Mutating a helical minibinder against 6-carboxy-5,6,7,8-tetrahydropterin synthase

An arginine, long and positively charged, stood out on one strand of the target, a bacterial 6-carboxy-5,6,7,8-tetrahydropterin synthase. The site around it ran from the strands across a glycine-containing loop to a helix. The binder was a 68-residue minibinder that presented two helices to this surface.

Target sequence: MFEIRVKHKFIARHALTNYRGATEKSHNHEWLCEAFIRSENLDEAGCAVDFIKVDEALSKITSEIEGSDVNAHPFFNGKSPSAENMAFFIFKKLESKIENHGAKLVRVTISEDPDHAASFIRE

Starting binder sequence: QRSASLRARKIRRLIIKLPRALRELARAARARRSSRGSRGGRADAEDEIEFLISLIRFYIRELRRVLQ

Predicted complex (target, then binder):
Amino acid sequence: MFEIRVKHKFIARHALTNYRGATEKSHNHEWLCEAFIRSENLDEAGCAVDFIKVDEALSKITSEIEGSDVNAHPFFNGKSPSAENMAFFIFKKLESKIENHGAKLVRVTISEDPDHAASFIRE
Amino acid sequence: QRSASLRARKIRRLIIKLPRALRELARAARARRSSRGSRGGRADAEDEIEFLISLIRFYIRELRRVLQ
Repeated sequence: MFEIRVKHKFIARHALTNYRGATEKSHNHEWLCEAFIRSENLDEAGCAVDFIKVDEALSKITSEIEGSDVNAHPFFNGKSPSAENMAFFIFKKLESKIENHGAKLVRVTISEDPDHAASFIRE
Repeated sequence: QRSASLRARKIRRLIIKLPRALRELARAARARRSSRGSRGGRADAEDEIEFLISLIRFYIRELRRVLQ
């Protein structure tokens, strides 16, 4: 089993909803998104998946929230834009873009700073 | 070889994003000058300007990093 990781950094602002009974003030982070893909197989070049294709897909997805207020994105209508829900958003958007013989998206990790991160993990 | 292609793509994306962010900052600055009589409206405009400055600084830092 092989695993690869692709990462993107982006800036976006967010405000947790229903945090201690209220919506917090909007603030920004330099977010780090890490996508982990596993495959049992390698292609003829010895690659589990095409990094360029994964990087482009991830860039398109993060561009939906980069430079903006995550709360305003339709996916977060009725969902607090926590790191957990951002990881879930990116996972759901990216998993359909991962096409390979046995390649699977297994985890997306969102870090709000170097010390704090949340992941969505496939069981 | 993969590394060089990925770096080139990152540079291309930043070259598109940075001018766009600068135009948004110019719009926000004009909108702030047009704000009248509303404390909430001016405070919101200043928050937007500060955010856009942070975004622009981030894009410049990333561009410097990939260009060395």

Structures and effects alike were computed rather than measured, each effect by comparing modelled interfaces. Every trial was made on, and judged against, the best design so far, called the parent sequence.

In the starting model, the binder's first helix lay along the target helix, from target F51 to S59, and reached loop residue E66. Its second helix covered target strand residues K9 to R13, N28 and E30, along with the loop from E66 to S68. Both chains had an F51 and an R13.

Trial 1 made the mutation F51Y in the binder's second helix, and predicted affinity decreased. The phenylalanine had nestled between the strands and the loop, against target I11, A12, R13, N28, G67 and S68. The tyrosine variant could not be placed reliably, so its contacts were unknown. Possibly this niche had no room or polar partner for the added hydroxyl.

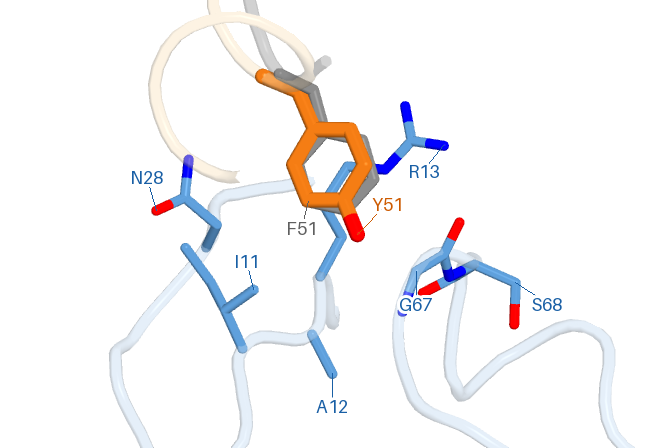
Binder mutation F51Y, with the old side chain in gray, the new one in orange, and target I11, A12, R13, N28, G67 and S68 in blue. In every panel, a dashed line is a polar contact in that particular model; a bond that most other predictions lack is treated as absent in the text.

In trial 2, K17R in the first helix ranked level with the parent sequence and was not kept. Like lysine, arginine lay against target E66 and formed a salt bridge with it. It also added a hydrogen bond to target S59, which apparently counted for little once the charge was already paired.

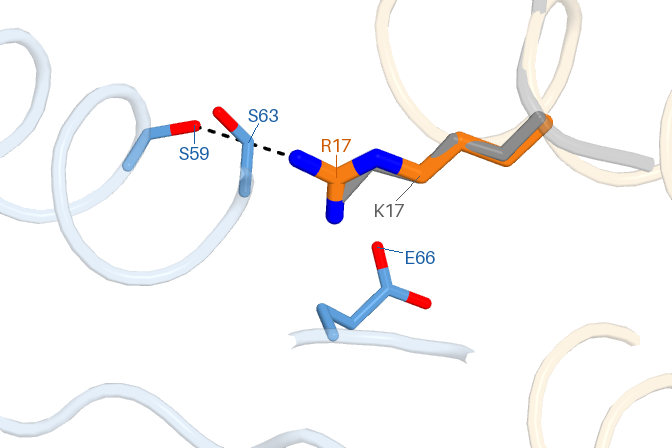
Binder mutation K17R with target S59, S63 and E66.

Trial 3, R65E near the end of the second helix, was computed to be favorable. The arginine had held a positive charge close to target K9, whereas glutamate formed a salt bridge with that lysine. Turning a repulsion into an attraction was the likely source of the gain, and R65E entered the parent sequence.

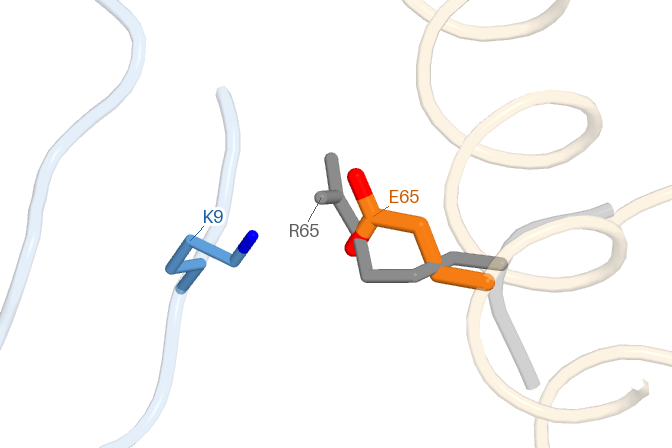
Binder mutation R65E with target K9.

Trial 4 combined L6V/E48R/E62A/E65K and ranked far lower. In the parent sequence, L6 had rested on target F51, I52 and D55, E48 had paired with target R13, and E62 and E65 had both paired with target K9. The variant gave no trustworthy arrangement to inspect. It plausibly suffered from positive charges facing both basic target residues, though the shorter valine and the loss of E62 could also have contributed.

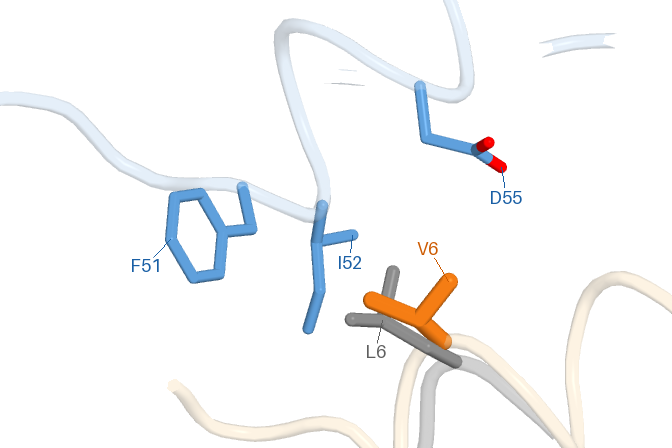
Binder mutation L6V with target F51, I52 and D55.

With R9L/F51I/L55V/R61N, in trial 5, predicted affinity decreased. Binder position 9 lost its salt bridge to target E56 and only grazed the target helix. Isoleucine at 51 retained just target R13 from the broad phenylalanine footprint, valine at 55 kept target I11 but not G67, and asparagine at 61 gave up the salt bridge to target E30. Binder E62 no longer sat near the like charge of E30, but any relief seemed outweighed by these losses, whose separate costs were unknown.

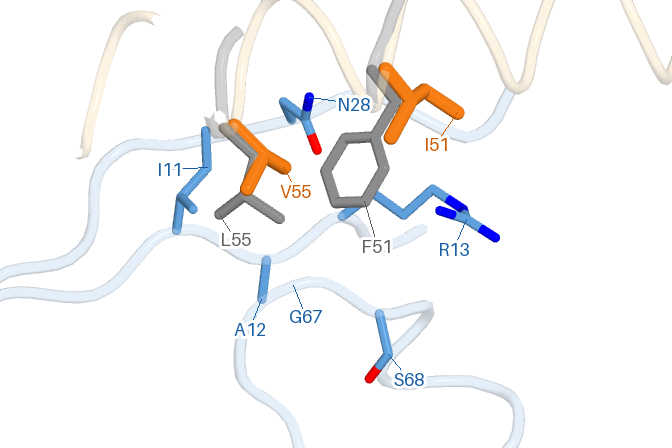
Binder mutations F51I/L55V with target I11, A12, R13, N28, G67 and S68.

Trial 6 placed S5R near the start of the first helix and was predicted to be harmless, with no gain. Serine had only brushed target I52, and the much longer arginine did the same. The parent sequence kept its serine.

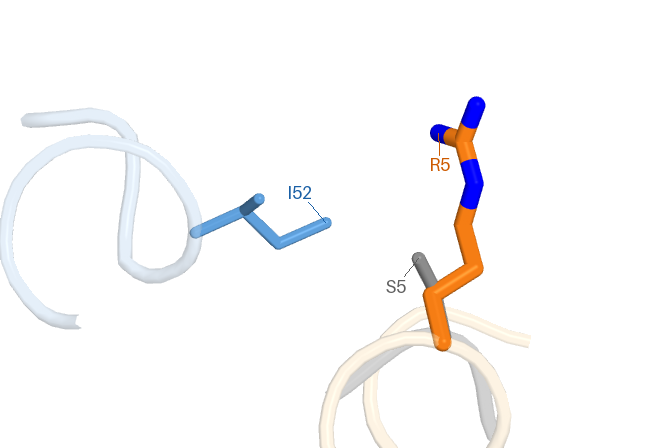
Binder mutation S5R with target I52.

In trial 7, S54A in the second helix left predicted affinity about the same and was set aside. Serine had made glancing contact with target I11 and N28, and alanine skimmed only I11. Neighboring binder L55 also lost its packing against I11, at no evident cost.

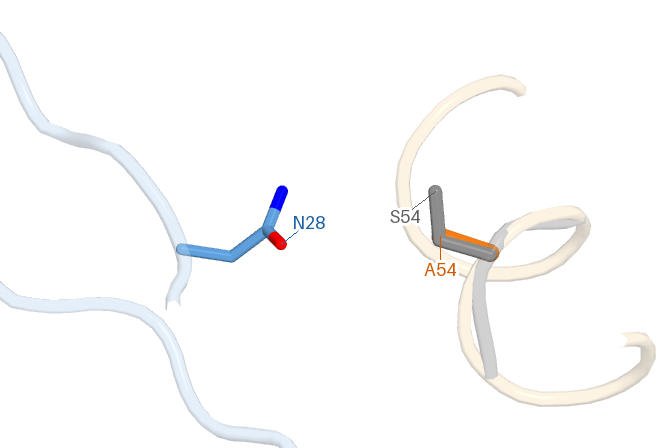
Binder mutation S54A with target N28.

Trial 8, L55K in the second helix, was expected to help. Lysine preserved the leucine's packing against target I11 and G67 and added a hydrogen bond to the G67 backbone. Binder E62 also ceased to lie close to target E30. Lysine probably suited this spot because its hydrocarbon stem could stand in for leucine while its amine reached a backbone carbonyl. L55K was carried forward.

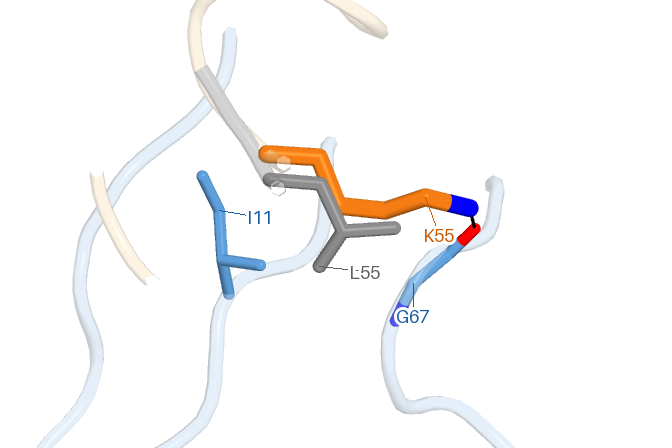
Binder mutation L55K with target I11 and G67.

For trial 9, the second-helix mutation E50D was computed to be neutral. Neither glutamate nor aspartate made lasting contact with the target, and the charge was unchanged, so the interface had little reason to respond. The mutation was not adopted.

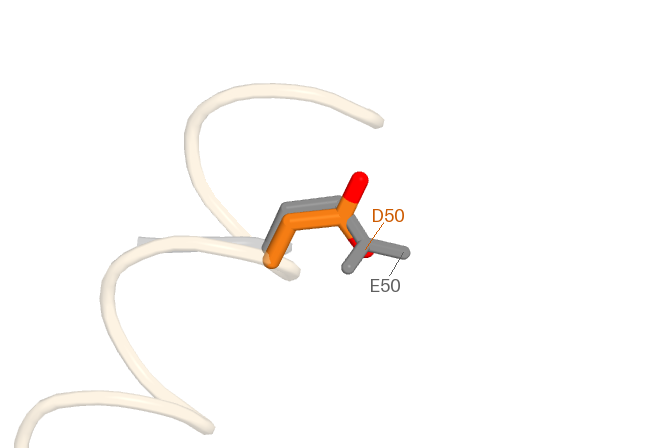
Binder mutation E50D, with no target residue near enough to be drawn.

Trial 10 tested E48N in the same helix, and the design ranked about equal to the parent sequence. The glutamate's salt bridge with target R13 gave way to a faint touch from asparagine. This suggested that the bridge contributed little, as can happen when water competes for both charges. E48 stayed.

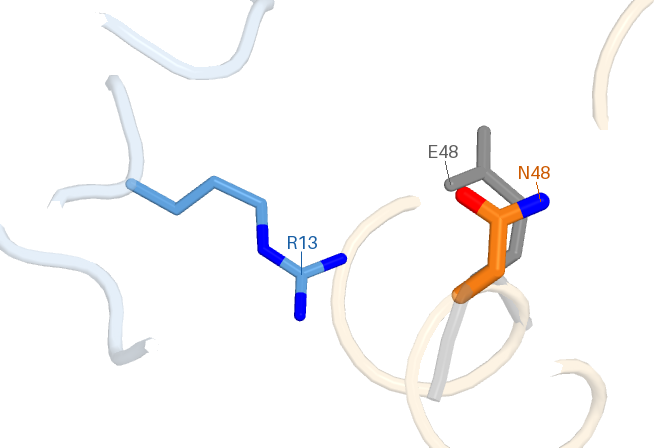
Binder mutation E48N with target R13.

Trial 11, K55N, was predicted to be harmful. Asparagine still met target I11 but lost both the packing and the backbone hydrogen bond at target G67, and binder F51 slipped off I11. Although asparagine can donate hydrogen bonds, it was presumably too short to reach the loop, which valine had also failed to do. Lysine was retained.

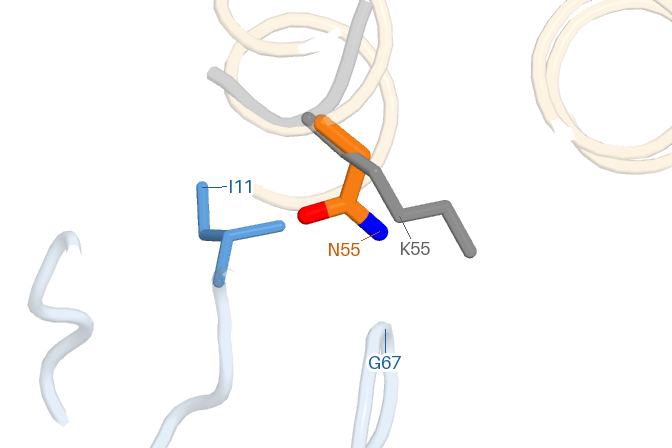
Binder mutation K55N with target I11 and G67.

Trial 12 brought together K17R/R27A/R36P/S54A, and predicted affinity increased. In this parent sequence K17 had made only a salt bridge with target E66, while arginine both paired with it and packed against it. Position 54 stayed in light contact with target I11 and N28. Position 27 in the first helix and position 36 in the binder's loop had no persistent target contact before or after.

K17R and S54A had each been neutral alone on earlier parent sequences, so the contacts did not readily explain the gain. An effect on the binder's own fold was possible, but no single mutation could be credited. All four were carried forward.

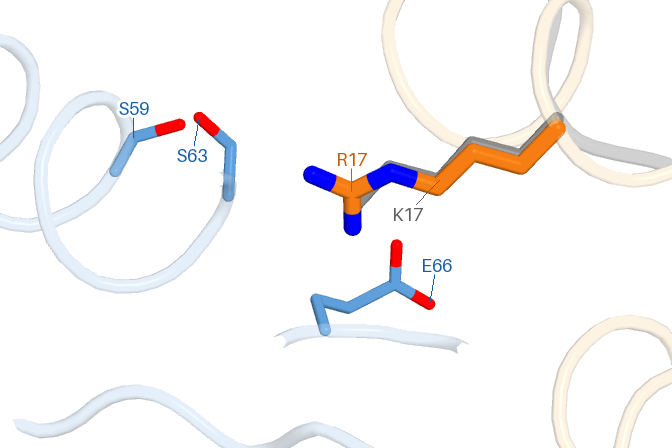
Binder mutation K17R with target S59, S63 and E66.

In trial 13, S5I/L52A ranked higher. Isoleucine at binder position 5 settled against target I52, which serine had hardly reached, and binder R17 gained a hydrogen bond to target S63. Binder position 52, in the second helix, made no stable target contact as either leucine or alanine. Hydrophobic packing between the isoleucines was a reasonable explanation, consistent with arginine doing nothing at position 5, but S5I was never tested alone. Both mutations joined the parent sequence.

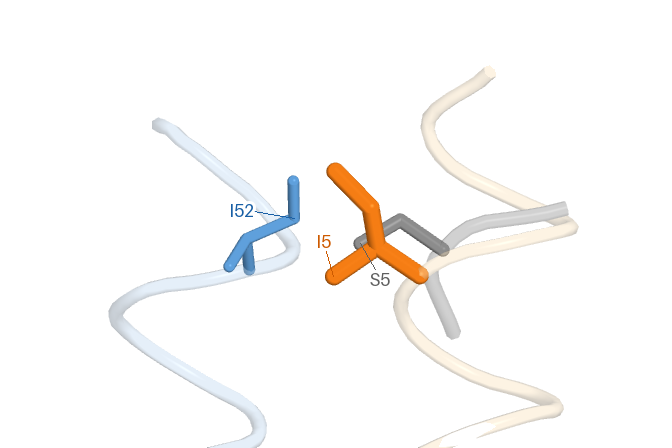
Binder mutation S5I with target I52.

Trial 14, R17H/E48Y/F51Q/E62Q, was computed to be strongly unfavorable. Histidine at 17 still touched target E66 but lost the salt bridge to it and the hydrogen bond to target S63. Tyrosine at 48 found no consistent partner, and glutamine at 62 lay against target K9 without a charge to pair with it. Glutamine at 51 packed against and hydrogen-bonded to target R13 but left the rest of the niche.

Elsewhere, binder D47 switched its salt bridge from target K25 to target R13, binder R9 paired with target E56, and binder R13 met target H8. These new contacts evidently did not compensate, and the penalty could not be divided among the mutations.

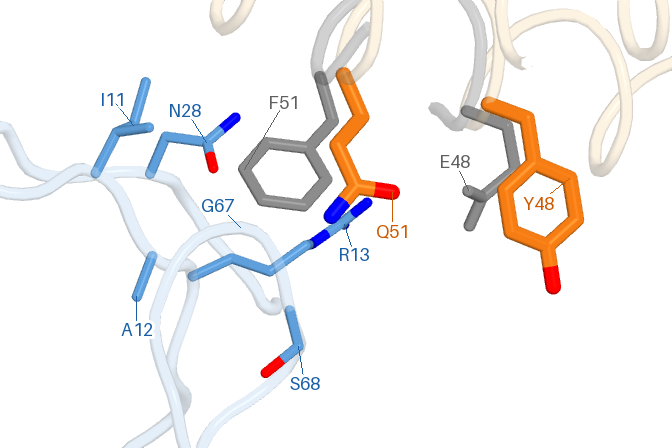
Binder mutations E48Y/F51Q with target I11, A12, R13, N28, G67 and S68.

Trial 15 made the binder mutation F51N alone, which was expected to hurt badly. Asparagine stayed against target R13 and hydrogen-bonded to N28, but no longer covered A12, G67 or S68. Other contacts shifted too: binder R13 picked up target H8 and E66, binder R17 traded its hydrogen bond with target S63 for one with the E66 backbone, and binder Y59 stopped packing against E66. A small polar side chain apparently could not replace a broad nonpolar ring spanning strand and loop.

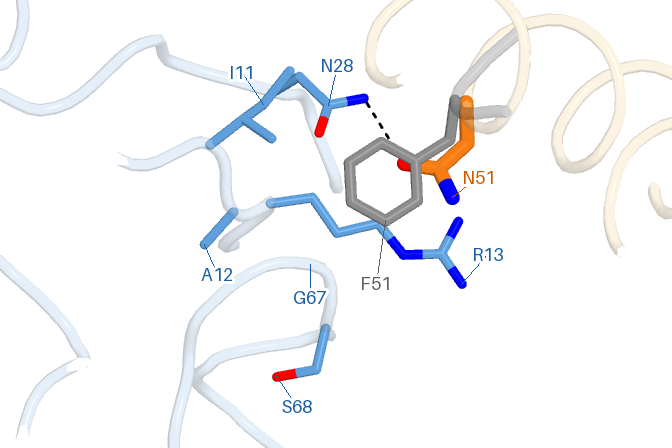
Binder mutation F51N with target I11, A12, R13, N28, G67 and S68.

In trial 16, Y59L in the second helix ranked lower. Tyrosine had leaned on target I11 and E66 and hydrogen-bonded to E66, while leucine held no regular contact with the target. Binder R17 also lost its bond to target S63, and binder R13 gained contact with target H8. The position seemed to need the reach of the ring, its hydroxyl, or both.

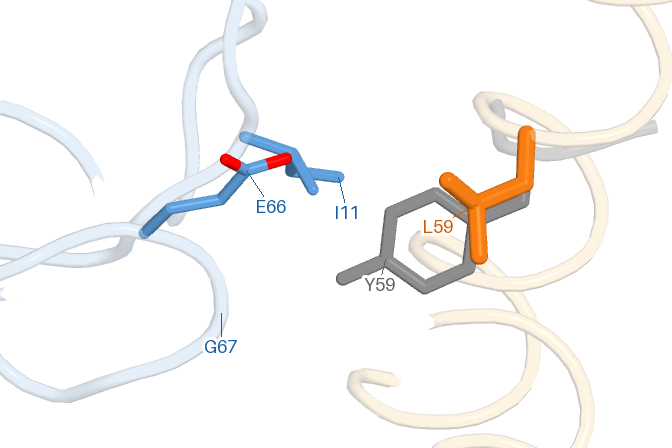
Binder mutation Y59L with target I11, E66 and G67.

Trial 17 applied E48N to the updated parent sequence, and predicted affinity was essentially unchanged. This time asparagine replaced the salt bridge to target R13 with a hydrogen bond, and binder R9 gained a salt bridge with target E56. As in trial 10, the negative charge at 48 appeared dispensable. The parent sequence was left as it was.

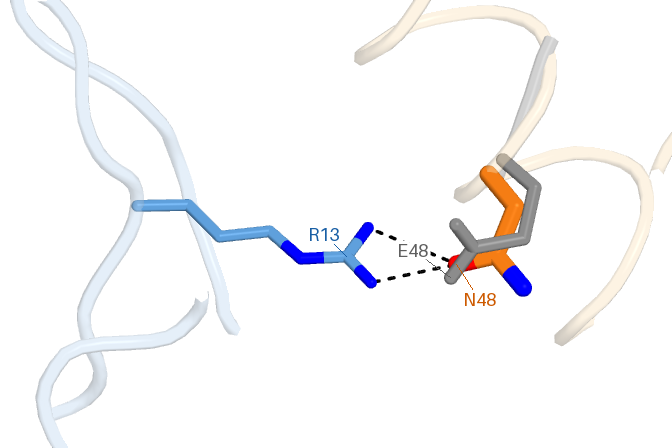
Binder mutation E48N with target R13.

The best design overall came from trial 13 and carried S5I/K17R/R27A/R36P/L52A/S54A/L55K/R65E. It ranked far higher than the starting binder, and its interface was predicted with confidence.

Final binder sequence: QRSAILRARKIRRLIIRLPRALRELAAAARARRSSPGSRGGRADAEDEIEFAIAKIRFYIRELREVLQ

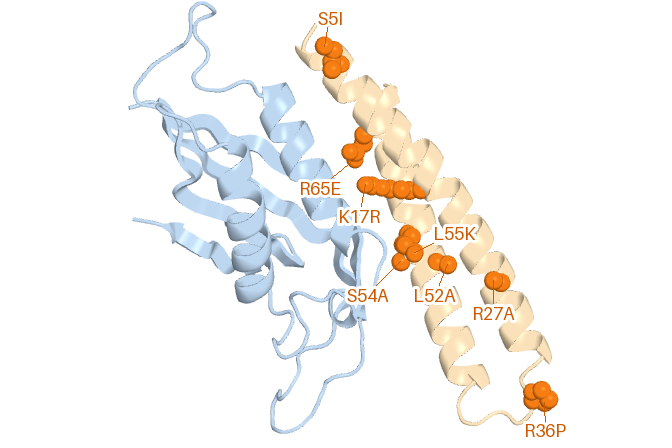
The final complex, with the target in pale blue, the binder in pale orange, and side chains that differ from the start as orange spheres.

Taken together, the predictions favored a binder centered on phenylalanine at position 51, lying against target A12, R13, N28, G67 and S68. Beside it they favored a long hydrogen-bond donor, lysine, at 55 for the target G67 backbone, and tyrosine at 59 for target I11 and E66. Binder F58 covered target K9 to I11 and E30, but was never varied. Near target K9, glutamate was preferred to arginine at 65. Glutamate at 62 and arginine at 61 also matched the charges of target K9 and E30, although they were replaced only in combinations.

On the first helix, the favored design had hydrophobic residues at 5 and 6 against target I52 and arginine at 17 against target E66, again on evidence from combined mutations. Positions 48, 50 and 54 tolerated modest changes. The predictions argued against tyrosine or a small polar residue at binder position 51, shorter side chains at 55 and 59 that lost touch with the target loop, and positive charge facing target K9.